A lysine on a helix of the target, a DUF5611 domain-containing protein, reached both interface helices of an 81-residue minibinder, pairing with an aspartate on one and a serine on the other. All structures and binding effects here were computed rather than measured.

Target sequence: MVEYDVKKGWLKNIEGDLLEKMMKEIFGNVSKKGGALVSSYGVLETITVKLVGKDKLDVVTANKDGAMSDADILDSKRTLNKFVERATGFDTKARMKRAQAKAKEGKL

Starting binder: SIPDPKTEEEARAVLKRIQELEKKARTITDEEYAEIMLIFHFLDYVVDQDDPSKLGVRQLALLASLAAMDLIQKVLEIRAQ

Computed backbone of the complex, before any changes:
């Protein structure tokens, strides 16, 4: 499980049905399972997403069994990155810089 | 020591570090966990780059990113027991 920060003021983009619709648009499928949303995409058999409080997005992934090409793995990873950016408001560069800052403060 | 690989040598060292930490997943310290998380975020950034002069770096970063993601989830599963 990786917990991502949601950008201040970004919650309006993922509240209500919006997170579910976003997952369906990006991954092509979504279902509800308990208090979480679940999609599959590419090499990822499940991508389980839950908004925690108003400022954290928890993401758990499980890989499909079997051999997978580097191209399929890259596509899946980049699509997951695109989703996290749209859901949280932070792209990979911003998330990297925020993680670096937290590490300097001993808060990571 | 820096989880921001610019060269294939640096990316290979990051992959090797994750593989070493996998061997002790049950005894990962909070400091080591923070190291894995920092590595994971840097690798996500590297994988997103479209610099053709760095194809080897990106391929190694992709492998390391998958390993880091699996290790993070394994450590949290162990800690939840």
């Amino acid at each position: 499980m990786v917990e991502y920060d949601v950008k201040k003021g970004w919650l309006k983009n993922i509240e209500g049905d919006l997170l579910e619709k976003m997952m369906k648009e990006i991954f092509g499928n979504v279902s509800k399972k308990g208090g979480a949303l679940v999609s599959s995409y590419g090499v990822l058999e499940t991508i389980t997403v839950k908004l925690v409080g108003k400022d954290k997005l928890d993401v758990v992934t499980a890989n499909k069994d079997g051999a997978m090409s580097d191209a399929d793995i890259l596509d899946s990873k980049r699509t997951l990155n695109k989703f996290v950016e749209r859901a949280t408001g932070f792209d990979t560069k911003a998330r990297m810089k925020r993680a670096q800052a937290k590490a300097k403060e001993g808060k990571l | 020591s820096i989880p921001d690989p610019k060269t294939e040598e640096e990316a290979r060292a990051v992959l090797k570090r994750i593989q070493e930490l996998e061997k002790k997943a049950r005894t990962i310290t909070d400091e080591e966990y923070a190291e894995i998380m920092l590595i994971f975020h840097f690798l996500d950034y590297v994988v997103d780059q479209d610099d053709p002069s760095k194809l080897g770096v990106r391929q190694l970063a992709l492998l390391a990113s998958l390993a880091a993601m699996d290790l993070i989830q394994k450590v949290l599963e162990i800690r939840a027991q």

That lysine, Lys77, lay between the target's hydrophobic Ile73 and Leu74 and its polar Arg78 and Asn81. Each step was compared with the reference, the best design up to that point, beginning with the starting binder.

## Step 1: p.Ile72Trp

Under p.Ile72Trp, predicted interaction with the target was about the same, so the reference stayed. Both side chains, on binder helix 3, rested against target Val2, and the larger ring found no new partner.

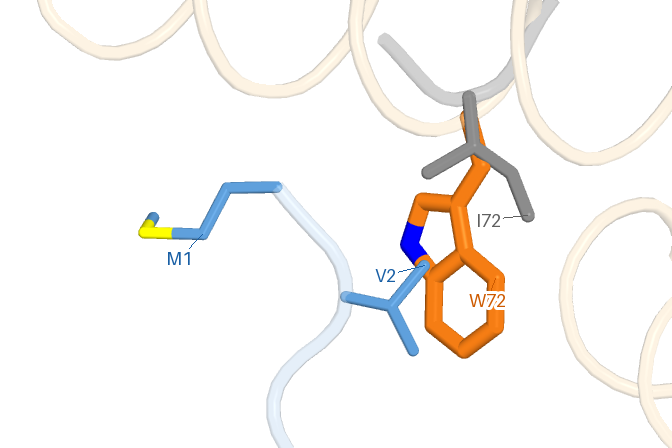
Close-up of p.Ile72Trp, with the old side chain gray, the new one orange and target Met1 and Val2 blue. These views use one predicted model apiece and draw its polar contacts as dashes; only those that persist from model to model count as bonds in the text.

## Step 2: p.Asp48His

The takeaway for p.Asp48His was that predicted binding deteriorated sharply, and the swap was dropped. On binder helix 2, Asp48 had hydrogen-bonded to target Asn81 and Thr92. The variant could not be placed reliably, perhaps because a bulky ring cannot reproduce those carboxylate bonds.

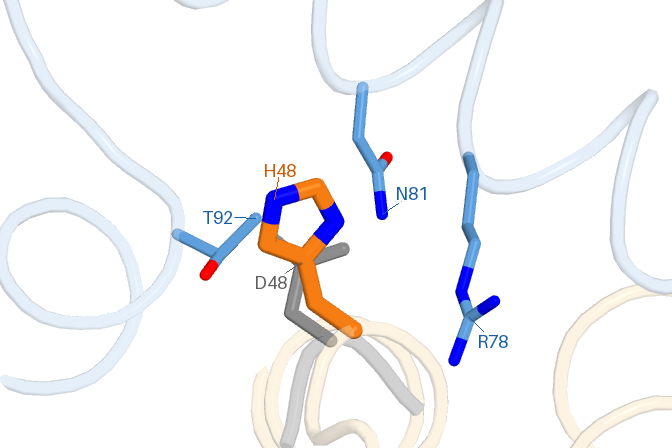
The p.Asp48His swap with target Arg78, Asn81 and Thr92.

## Step 3: p.Leu76Thr

The expected effect of p.Leu76Thr on affinity was strongly beneficial, making this the reference. Leucine on helix 3 had leaned on target Met1, whereas threonine hydrogen-bonded to its backbone. That bond may have seated the helix better, since binder Met69 gained packing with target Val2 and Leu80, and binder Gln73 with target Val60.

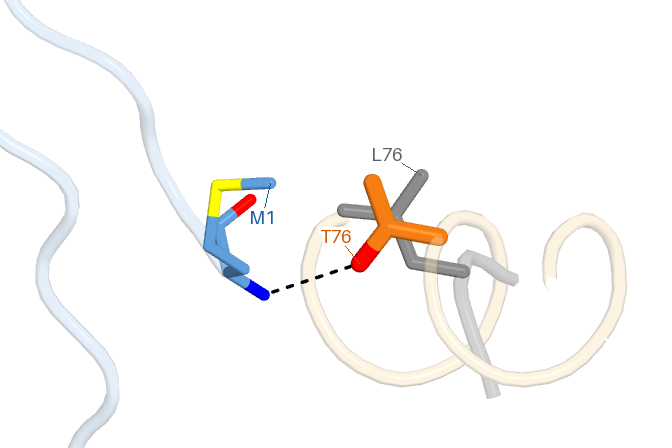
The p.Leu76Thr swap beside target Met1.

## Step 4: p.Asp44Leu

Grafting p.Asp44Leu onto the reference greatly loosened its modelled grip, and the swap was discarded. Asp44 on helix 2 had formed a salt bridge with target Lys77. Leucine made a backbone hydrogen bond to target Asn81, but that apparently could not replace the charge pair.

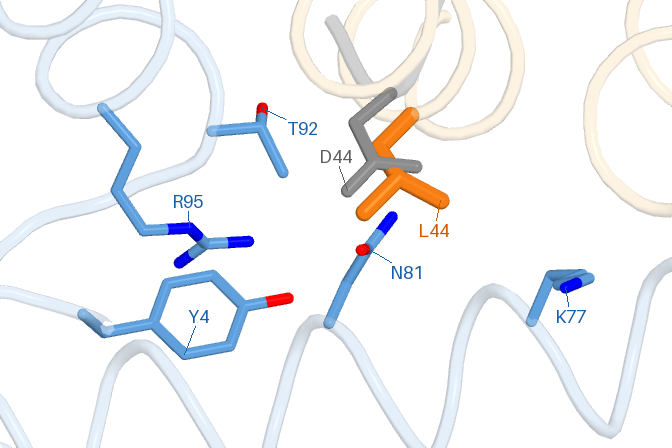
The p.Asp44Leu swap with target Tyr4, Lys77 and Asn81.

## Step 5: p.Asp44Tyr

With p.Asp44Tyr, the binder was predicted to be far looser than the reference, which stood. No dependable binding arrangement emerged. Like leucine, tyrosine removed the charge facing target Lys77, suggesting that the salt bridge mattered.

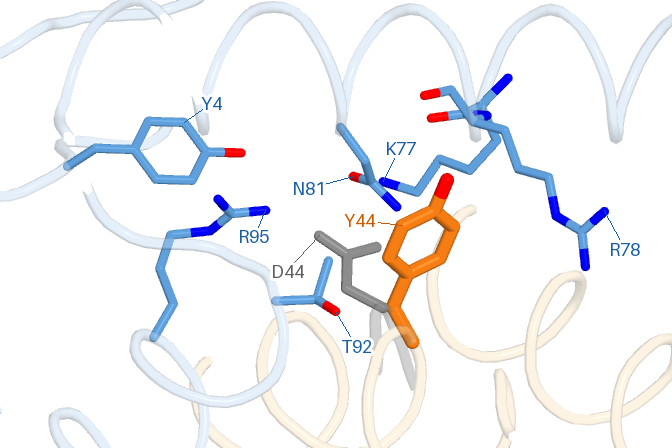
The p.Asp44Tyr variant laid onto the earlier design's pose, with target Lys77, Arg78 and Asn81.

## Step 6: p.Phe42Ala + p.Leu63Arg

Owing to p.Phe42Ala + p.Leu63Arg, the modelled complex strengthened, and both swaps were kept. On helix 2, alanine still touched target Met96, as phenylalanine had. On helix 3, arginine replaced a leucine with no lasting contact and formed a salt bridge with target Asp70. The new charge pair plausibly helped, but neither swap was tested alone.

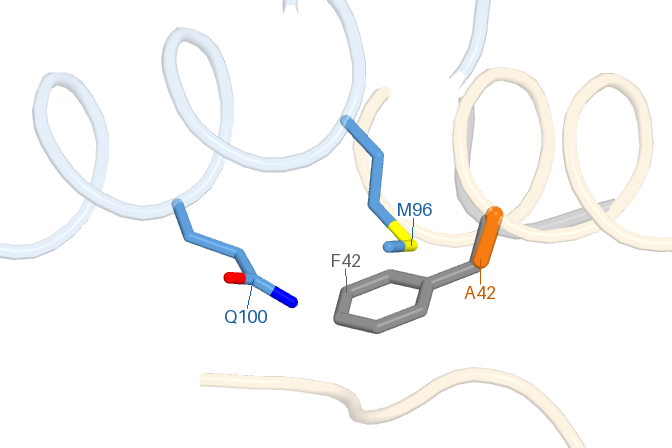
The p.Phe42Ala swap with target Met96 and Gln100.

## Step 7: p.Asp70Ser

Under p.Asp70Ser, computed binding was essentially unaffected, and the reference stayed. The binder's own Asp70, on helix 3, had only grazed target Asn63. Serine made no regular contact, but there was probably little to lose.

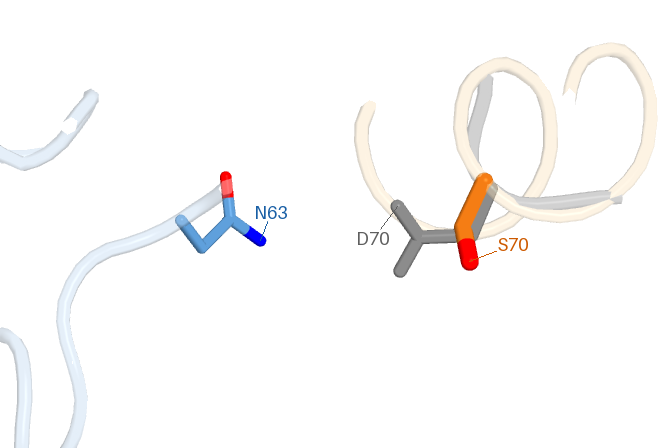
The binder's p.Asp70Ser swap near target Asn63.

## Step 8: p.Ile2Tyr

For p.Ile2Tyr, predicted binding held steady, and the swap was not kept. Ile2, in the binder's opening loop, had made a backbone hydrogen bond to target Gln100, which tyrosine merely brushed. That bond seemed to contribute little.

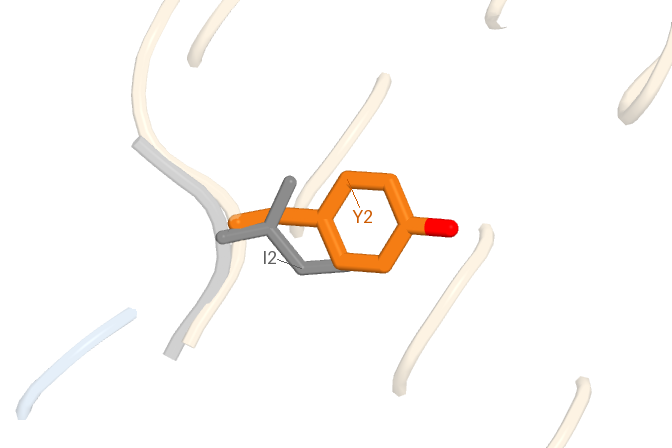
The p.Ile2Tyr swap, with no target residue near enough to draw.

## Step 9: p.Asp50Gln

The expected effect of p.Asp50Gln on affinity was detrimental, so aspartate stayed. In the loop between binder helices 2 and 3, a salt bridge with target Arg78 gave way to simple packing. A neutral amide was presumably a poorer partner for the positive arginine.

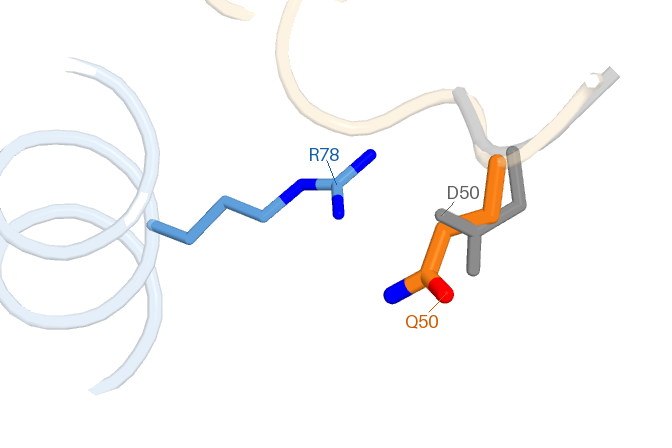
The p.Asp50Gln swap beside target Arg78.

## Step 10: p.Leu62Ala

Adding p.Leu62Ala tightened the modelled grip, and the variant became the reference. Alanine on helix 3 gave up leucine's contact with target Asp70 but kept Ile73, Leu74 and Lys77. The smaller side chain may have let the binder settle closer: its Val47 gained packing with target Lys77 and Arg78, and its Asp48 a backbone hydrogen bond to that arginine.

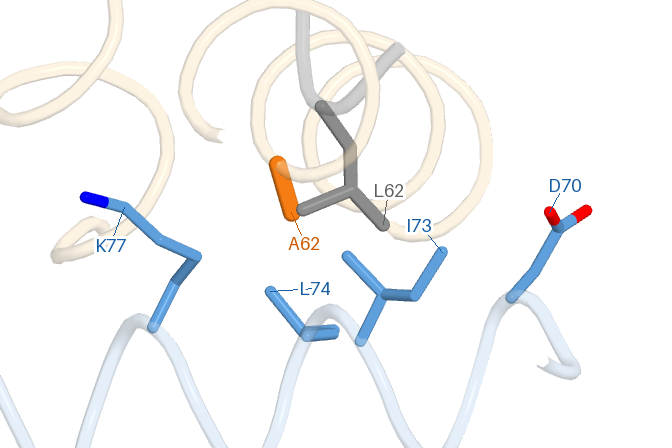
The p.Leu62Ala swap with target Asp70, Ile73, Leu74 and Lys77.

## Step 11: p.Gln59Glu

With p.Gln59Glu, the binder was predicted to be on par with the reference, which stood. Both residues, on helix 3, lay against target Asp70 and Leu74. Glutamate put a negative charge near that aspartate, and the contacts did not explain why this was tolerated.

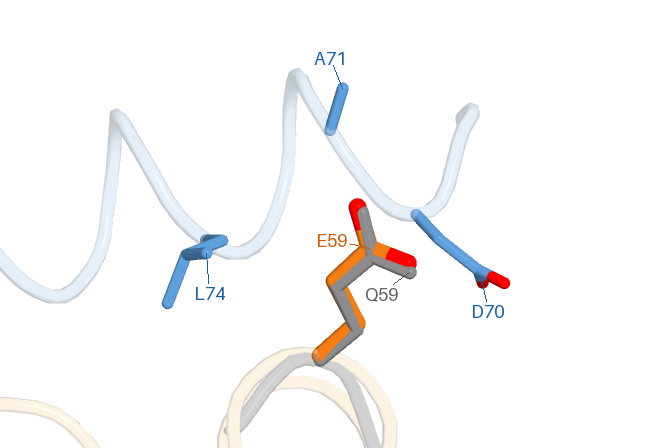
The p.Gln59Glu swap with target Asp70, Ala71 and Leu74.

## Step 12: p.Arg58Phe + p.Ala62Leu

Owing to p.Arg58Phe + p.Ala62Leu, the computed complex weakened, and both helix 3 swaps were dropped. Phenylalanine kept arginine's contact with target Leu74 and removed a positive charge near target Arg78. Leucine regained target Asp70 but lost Lys77. Renewed crowding at binder position 62 would fit step 10, though phenylalanine's share was unknown.

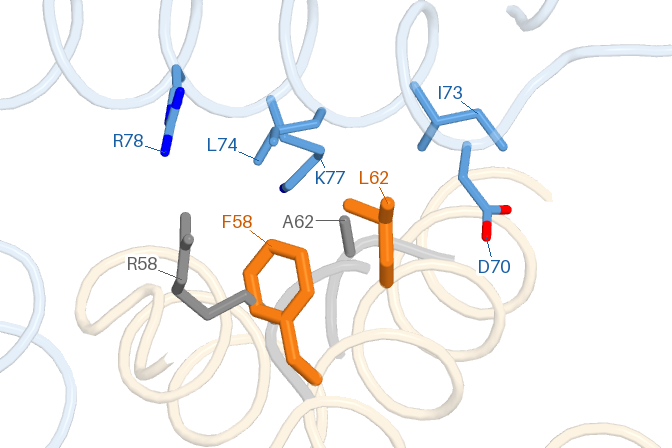
The p.Arg58Phe + p.Ala62Leu swaps with target Asp70, Leu74, Lys77 and Arg78.

## Step 13: p.Ile2Lys + p.Phe40Ala

Under p.Ile2Lys + p.Phe40Ala, predicted interaction hardly changed, and neither swap was kept. Lysine lost the loop isoleucine's faint touch on target Gln100, and alanine on helix 2 lost the ring's packing with target Tyr4. New contacts from binder Pro3 and Asp4 to target Met96 may have compensated.

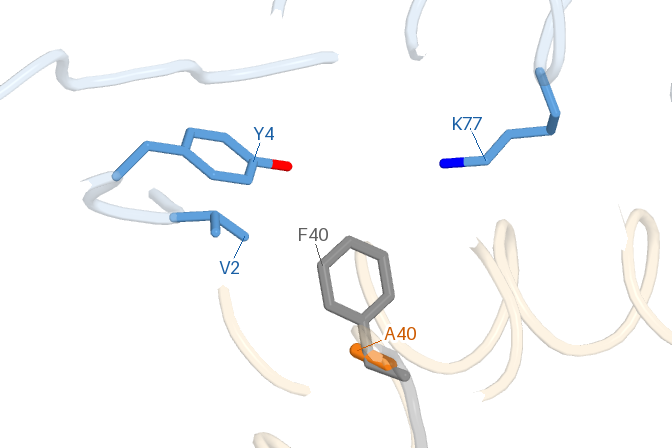
The p.Phe40Ala swap with target Val2, Tyr4 and Lys77.

## Step 14: p.Gln59Tyr + p.Arg63Tyr

The takeaway for p.Gln59Tyr + p.Arg63Tyr was that modelled binding held steady, leaving the reference in place. Binder Tyr59 kept glutamine's packing with target Asp70 and Leu74. Binder Tyr63 only skimmed target Ile73, losing arginine's salt bridge to target Asp70 and hydrogen bond to the target's Met68 backbone. The bridge thus looked dispensable, at least in this pairing.

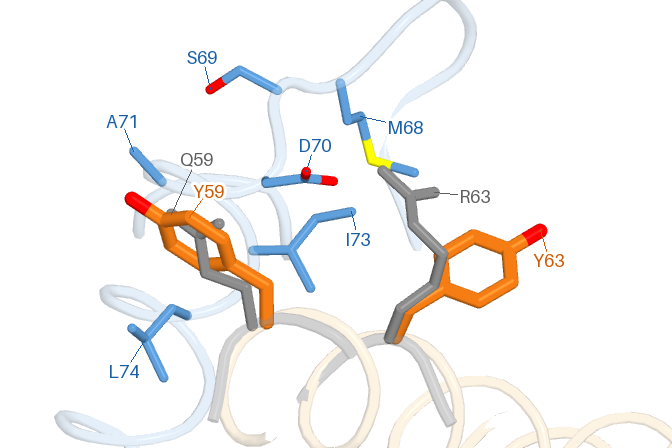
The p.Gln59Tyr + p.Arg63Tyr swaps with target Met68, Asp70, Ile73 and Leu74.

## Step 15: p.His41Met + p.Leu66Met

From p.His41Met + p.Leu66Met, no clear effect on affinity was expected, and the reference stayed. On helix 2, methionine matched histidine's contacts with target Tyr4, Arg95, Met96 and Ala99. On helix 3, Met66 kept target Ile73 while trading Asn63 and Met68 for Val43 and Lys77, apparently an even exchange.

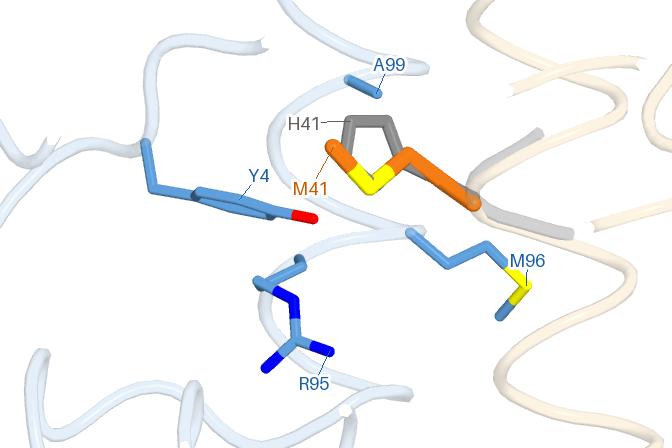
The p.His41Met swap with target Tyr4, Arg95, Met96 and Ala99.

## Step 16: p.His41Gln

Grafting p.His41Gln onto the reference left its predicted grip about the same, and the swap was not kept. Glutamine lost target Tyr4 but retained Arg95, Met96 and Ala99. As with methionine, this suggested that packing here did not require a ring.

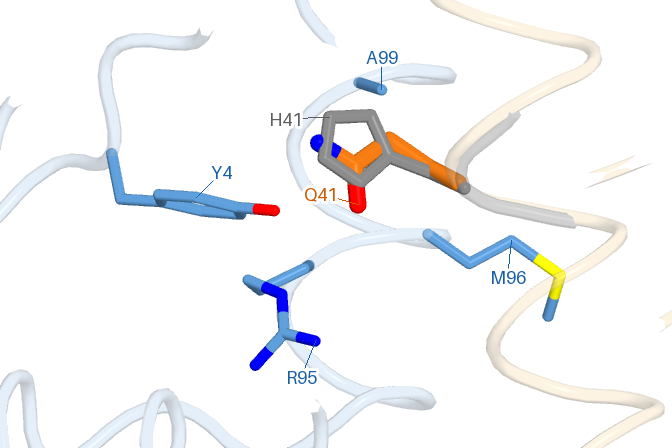
The p.His41Gln swap with target Tyr4, Arg95, Met96 and Ala99.

## The best design

The step 10 design, carrying p.Phe42Ala + p.Leu62Ala + p.Leu63Arg + p.Leu76Thr, was the best overall. It was predicted to bind far better than the start, with a confidently modelled interface.

Final binder: SIPDPKTEEEARAVLKRIQELEKKARTITDEEYAEIMLIFHALDYVVDQDDPSKLGVRQLAARASLAAMDLIQKVTEIRAQ

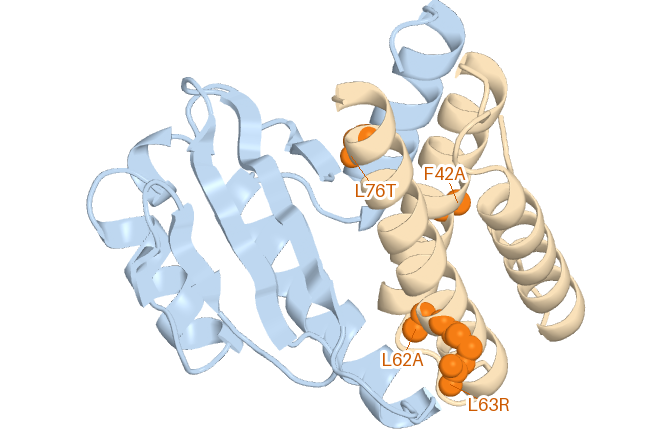
The whole final complex, with the target pale blue, the binder pale orange and side chains that differ from the start as orange spheres.

## What the target wanted

The predictions favoured aspartates at binder positions 44, 48 and 50, the first facing target Lys77, the second Asn81 and Thr92, and the third Arg78. Every replacement tried there lowered predicted binding, most severely at 44 and 48. On helix 3, they favoured threonine at 76, bonded to the target's Met1 backbone, and a small alanine at 62 against target Ile73, Leu74 and Lys77.

Binder Ala42 and Arg63 were favoured as a pair, though the arginine did not appear essential. Binder positions 2, 40, 41, 59, 66, 70 and 72 tolerated the swaps tried, some only tested in pairs, without predicted gain. The changes to avoid, by these models, were removing any of the three aspartates and returning leucine to position 62 or 76.